The target is UPF0235 protein C8N29_101217 from Pseudomonadota.

Target sequence: MATEAIQQHGSDLVLNLHVQPNAARSEFVGLHGQALKVRLHAPPVDGKANDELCRFLAHIFAVNKKSVQLLSGETTRTKRVRVQNVVCLPPSIIKILQGVVS

Starting nanobody, numbered sequentially along the chain: EVQLVESGGRLVRTGGSLRLSCAASGSISGITQMGWFRQAPGKEREVVALILVDSSLTWHADFVKGRFTISRDNAKNTVYLQMNSLKPEDTAVYYCAASEEEDGKKYWGQGTQVTVSS

A model of the two together, with the target as the first chain:
């Protein structure tokens, strides 16, 4: 059974994330169980944290913000997010999945 | 400006092997990632494999794991896709792609046709 931090659906990816707000900067930092652990530069208020998550993902995947959709976990730290029309994976994500943290 | 030129696509039999090449030229110093995508008629373009330029770390889509391998020759700025155990469902136009992380710019090659016959 495949590890499910990232699921591919055609040109789209669904990411399983564990979110840590109140960080100095938004960044992927490792794994939390089966999920990618991501810190967010946003207060732990659901609307603001979710907005920053979508902004950050759109930026690092180089897609429009409309291509990033929160699928579940609106009020929890465990979230599923769809990123549409993916052309690249952020180097930080590839390094984490391959067990290399720089 | 970055130019990507694919080559190597052709007709092969089911179970066969094929190696695609993608040569990058131009202002390539900003490229952080290269990869292969494919698009079959009537389907969405999908990512096949990606490679980081600096570290050569790779990622492969689940539907090609164990069969396809992406690699890169740093000296020649060329990315390869070794395709083994080919199936009719692998029939598609294969596109090389490159991405700049800082600007988010994306570059595409013209595509090379791979056809797998039964």
């Amino acid at each position: 059974m495949a590890t499910e931090a990232i699921q591919q659906h055609g040109s789209d990816l669904v990411l399983n994330l564990h979110v840590q707000p109140n960080a100095a900067r938004s960044e992927f930092v490792g794994l939390h169980g089966q999920a990618l652990k991501v810190r967010l530069h946003a207060p732990p208020v659901d609307g603001k944290a979710n907005d920053e998550l979508c902004r950050f993902l759109a930026h690092i995947f180089a897609v429009n913000k409309k291509s990033v959709q929160l699928l579940s976990g609106e009020t929890t730290r465990t979230k599923r997010v769809r990123v549409q029309n993916v052309v690249c994976l952020p180097p930080s994500i590839i390094k984490i999945l391959q067990g290399v943290v720089s | 400006e970055v130019q990507l030129v694919e080559s190597g696509g052709r007709l092969v039999r089911t179970g066969g092997s094929l190696r695609l090449s993608c040569a990058a030229s131009g202002s390539i110093s900003g490229i952080t990632q290269m990869g292969w995508f494919r698009q079959a008629p009537g389907k969405e373009r999908e990512v096949v494999a990606l490679i980081l330029v600096d570290s050569s770390l790779t990622w492969h889509a689940d539907f090609v794991k164990g069969r396809f391998t992406i690699s890169r020759d740093n000296a020649k700025n060329t990315v390869y896709l070794q395709m083994n155990s080919l199936k009719p469902e692998d029939t598609a136009v294969y596109y090389c792609a490159a991405s700049e992380e800082e600007d988010g710019k994306k570059y595409w090659g013209q595509g090379t046709q791979v056809t797998v016959s039964s």

All structures and effects on binding described here are computed predictions, not laboratory measurements.

The first mutant carries L52K in the binder's CDR2, where leucine rests against P91, I94 and K95 of a target helix. L52K makes predicted binding much weaker. The mutant cannot be placed reliably on the target, but lysine probably brings an unwelcome charge to a largely nonpolar patch beside the already positive K95.

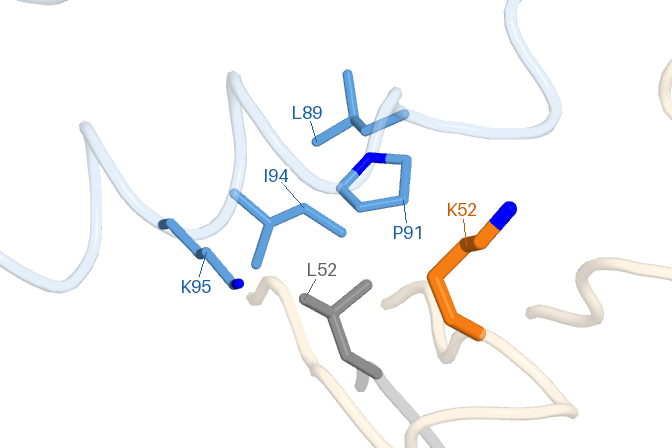
L52K, with the old side chain in gray, the new one in orange and target residues L89, P91, I94 and K95 in blue. These views use one predicted model apiece and draw its polar contacts as dashes; only those that persist from model to model count as bonds in the text.

G104I adds a side chain to a CDR3 glycine that only grazes target A62. What it produces is essentially unaltered predicted binding, so the parent sequence stays. Isoleucine does settle against A62, but covering a small alanine apparently earns little.

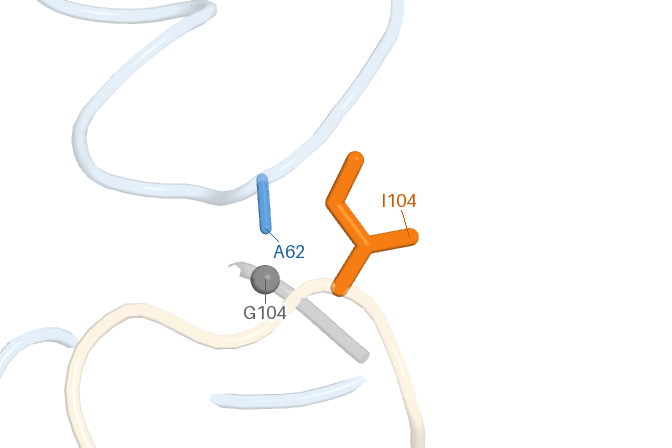
G104I beside target A62.

Q33Y replaces a CDR1 glutamine that lies against target C88 and hydrogen-bonds to the backbone of L89. With Q33Y introduced, predicted affinity falls sharply. No dependable arrangement emerges; a rigid aromatic ring probably cannot reproduce the bond made by glutamine's amide.

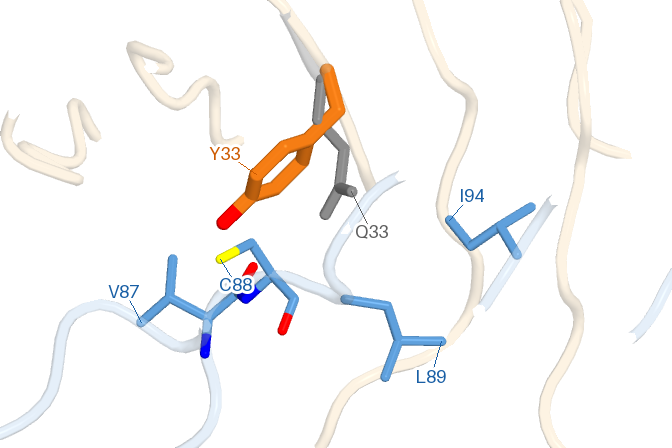
Q33Y laid onto the pose of the parent sequence, near target V87, C88, L89 and I94.

K106L alters a CDR3 lysine that leans on V87 in a target loop. Grafting it onto the parent sequence loosens the modelled grip on the target. Leucine's contacts are uncertain, but simply offering valine a more hydrophobic partner seems insufficient.

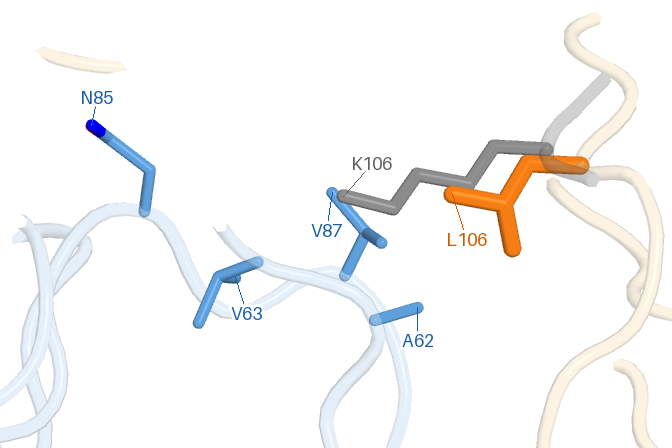
K106L with target A62, V63, N85 and V87.

L50Y enlarges a CDR2 leucine that touches target L89. The edit makes predicted binding weaker. The complex is too uncertain to read, though tyrosine's ring and hydroxyl may disturb a close fit between two leucines.

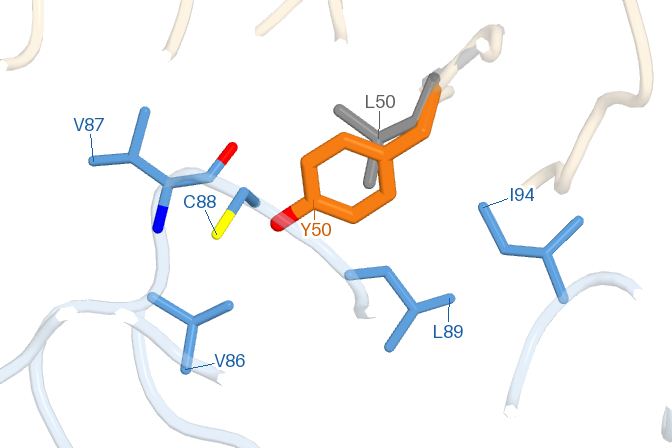
L50Y near target V86, V87, C88, L89 and I94.

L52R returns to the binder leucine that meets target P91, I94 and K95. The result is far weaker predicted binding. There is no trustworthy placement, and as with lysine, a long, positive side chain seems ill suited to this patch.

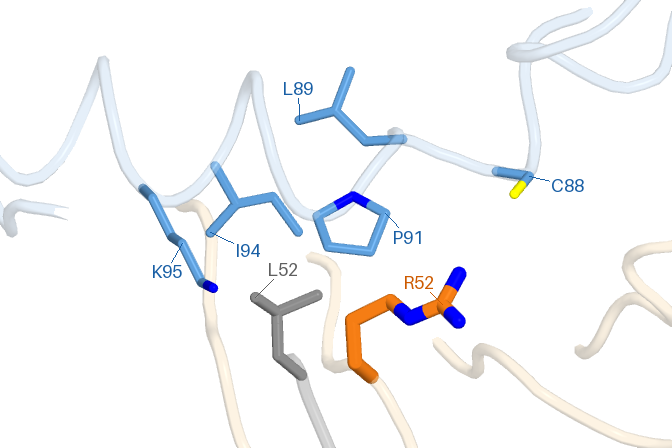
L52R with target C88, L89, P91, I94 and K95.

L57M changes a CDR2 leucine that contacts target K95 and V100. With methionine introduced, computed affinity falls. Its contacts cannot be assigned with confidence, which leaves the cost of this conservative edit unexplained.

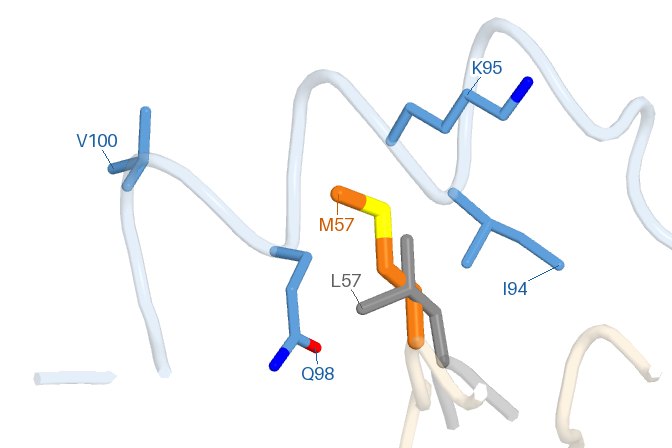
L57M among target I94, K95, Q98 and V100.

L52G removes the binder side chain that covers target P91, I94 and K95. Putting it into the parent sequence loosens the predicted grip, though less than lysine or arginine does. The geometry is unresolved, but losing nonpolar contact may cost less than forcing in a larger, mismatched residue.

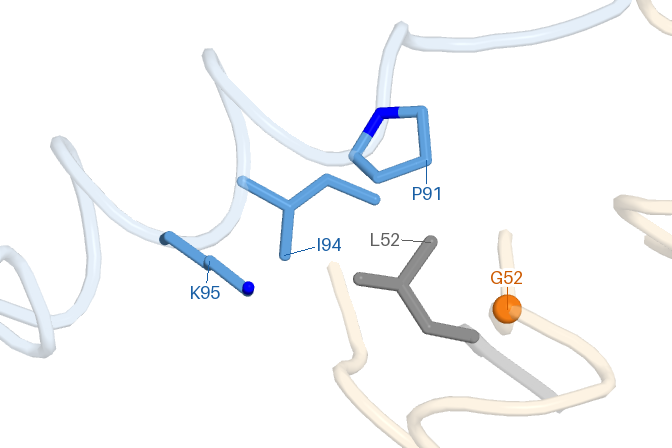
L52G opposite target P91, I94 and K95.

K106W puts tryptophan in place of the binder lysine resting on target V87. This makes modelled binding much weaker. No convincing complex results, and since tryptophan fares worse than leucine, hydrophobic bulk may be hard to accommodate here.

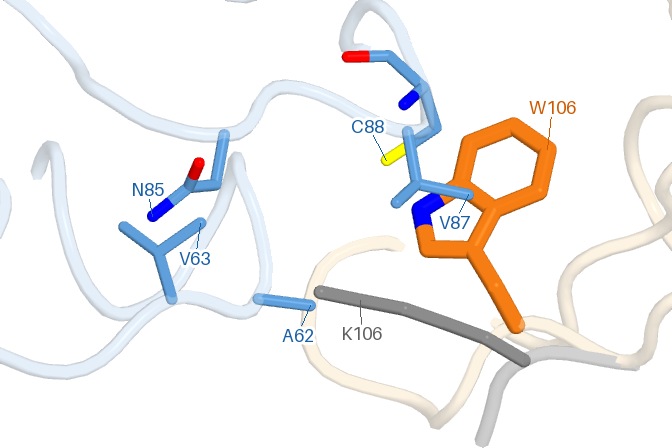
K106W superimposed on the pose of the parent sequence, with target A62, V63, N85, V87 and C88.

Q33R revisits the binder glutamine that touches target C88 and bonds to the L89 backbone. What it produces is far weaker predicted binding. Arginine's placement is uncertain. It can donate hydrogen bonds, as tyrosine can, so glutamine's particular reach and shape probably matter.

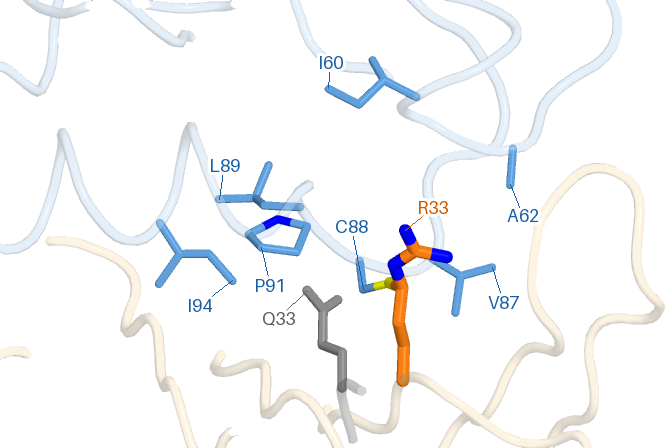
Q33R with target residues including V87, C88 and L89.

L57N swaps the binder leucine beside target K95 and V100 for a polar residue of similar shape. With L57N introduced, predicted affinity rises, and this mutant becomes the parent sequence. Asparagine keeps the K95 contact and trades V100 for target Q98, which it both touches and hydrogen-bonds. That bond, which neither a leucine nor a methionine side chain would readily make, is the likely source of the gain.

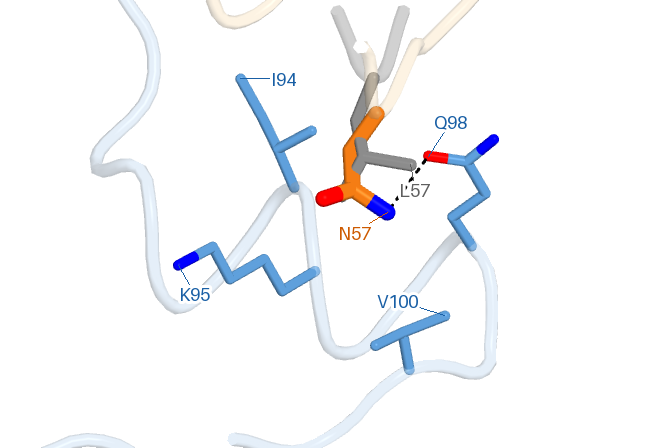
L57N among target I94, K95, Q98 and V100.

L52F sets an aromatic ring where the binder's leucine meets target P91, I94 and K95. Grafting it onto the new parent sequence greatly loosens the predicted grip. The mutant has no reliable docked position. Phenylalanine is nonpolar and uncharged, so this site appears to select for size and shape as well as chemistry.

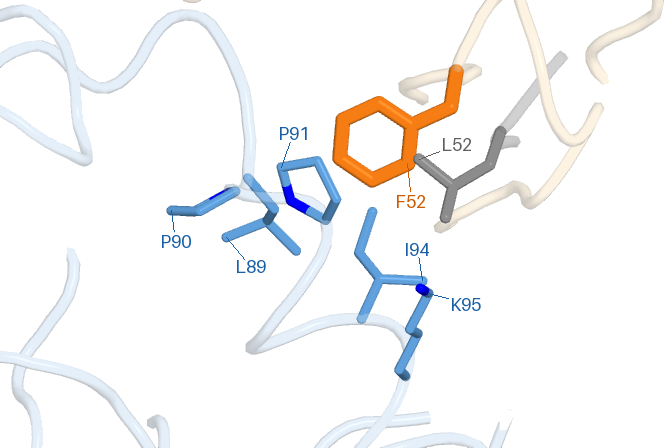
L52F with target L89, P90, P91, I94 and K95.

G104R edits the CDR3 glycine, which has no consistent target contact in the current parent sequence. It makes predicted binding stronger and is carried forward. Arginine lies against target A62 and hydrogen-bonds to the backbone of H59, while binder L50 shifts from target I94 to C88. Isoleucine also reaches A62 without benefit, albeit in an earlier parent sequence, so the hydrogen bond is the likelier explanation.

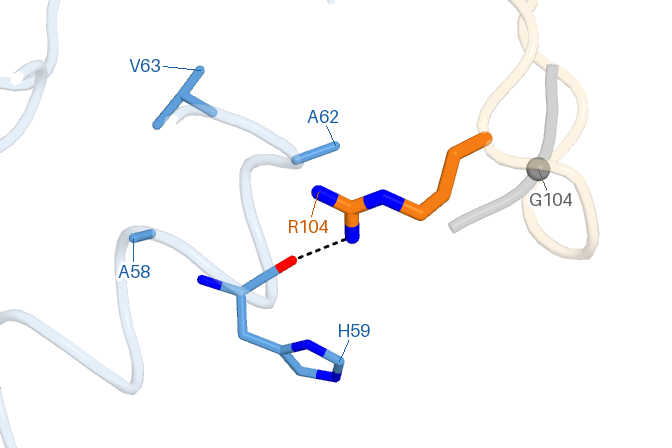
G104R beside target A58, H59, A62 and V63.

K106T shortens the binder side chain lying on target V87. What it produces is tighter predicted binding, and the edit joins the parent sequence. Threonine retains the V87 contact, suggesting that a compact residue fits where leucine and tryptophan struggle. Elsewhere, binder L50 leaves target C88, and binder D62 is no longer close to target E4, which may ease repulsion between their negative charges.

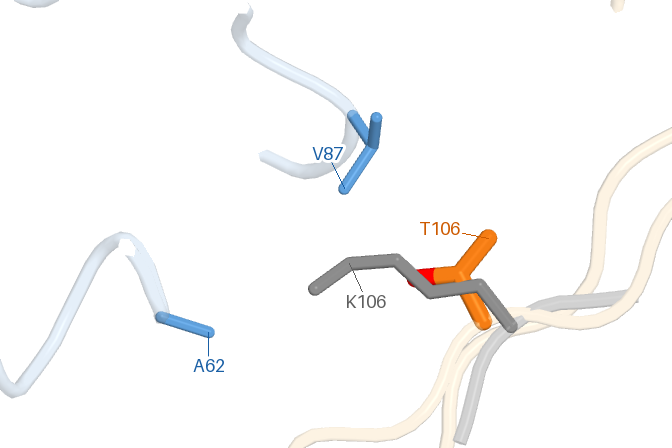
K106T with target A62 and V87.

S99H replaces a CDR3 serine that only brushes target V87 and C88. With histidine introduced, computed affinity rises, and this edit is kept too. The ring sits against C88, plausibly filling space that serine leaves open.

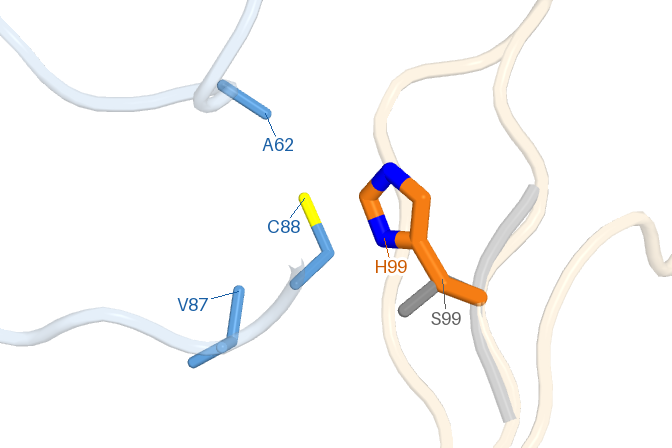
S99H near target A62, V87 and C88.

T58Q changes a CDR2 threonine that hydrogen-bonds to target Q98 through both its backbone and its side chain. Adding it to the parent sequence leaves the predicted grip about the same, and it is not kept. Only the backbone bond remains, which suggests that the side-chain bond contributes little.

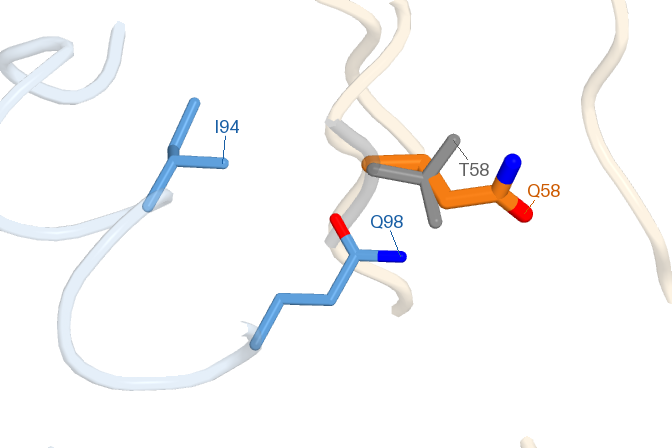
T58Q beside target I94 and Q98.

T58Y replaces the same threonine, with its bonds to target Q98. It makes predicted binding no different to speak of, so the parent sequence stands. Tyrosine preserves the backbone bond and rests against Q98, and binder L50 regains target C88. The backbone appears to matter more than the side chain here.

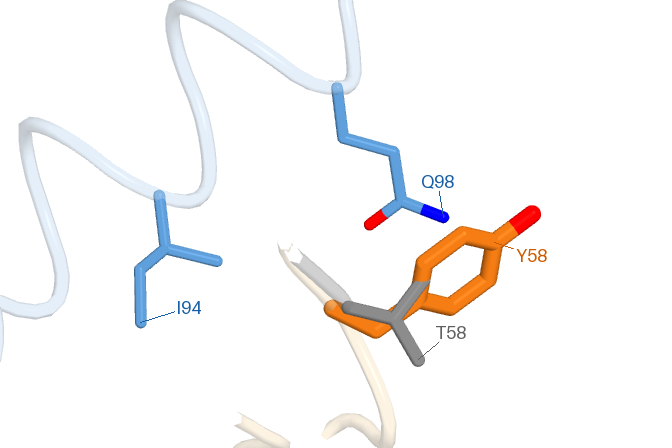
T58Y beside target I94 and Q98.

The best design overall carries L57N+S99H+G104R+K106T. It has a confidently modelled interface and is predicted to bind far better than the starting nanobody.

Final sequence: EVQLVESGGRLVRTGGSLRLSCAASGSISGITQMGWFRQAPGKEREVVALILVDSSNTWHADFVKGRFTISRDNAKNTVYLQMNSLKPEDTAVYYCAAHEEEDRKTYWGQGTQVTVSS

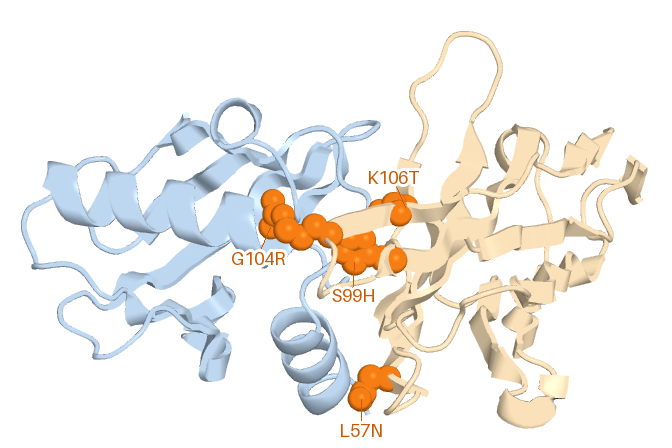
The final complex, with the target in pale blue, the binder in pale orange and the side chains that differ from the start as orange spheres.

The predictions favor a binder that closely fits the target's V87–L89 loop and the helix after it. At the center, they favor glutamine at binder position 33 to bond with the L89 backbone, and leucines at 50 and 52 to cover the nonpolar surface of target L89, P91 and I94. Histidine at 99 suits target C88, and a compact threonine at 106 suits V87. Binder F37 and W108 also touch V87, W59 meets L89 and I94, and E44 and the V47 backbone bond to target S11 and Q8 respectively, although no mutant tests these contacts.

Around that center, the predictions reward polar side chains that reach a partner: asparagine at 57 for target Q98, and arginine at 104 for target H59. Position 58 tolerates threonine, glutamine or tyrosine, all of which keep its backbone bond. The edits to avoid are tyrosine or arginine at 33, tyrosine at 50, a positive charge, phenylalanine or glycine at 52, methionine at 57, and bulky hydrophobic residues at 106.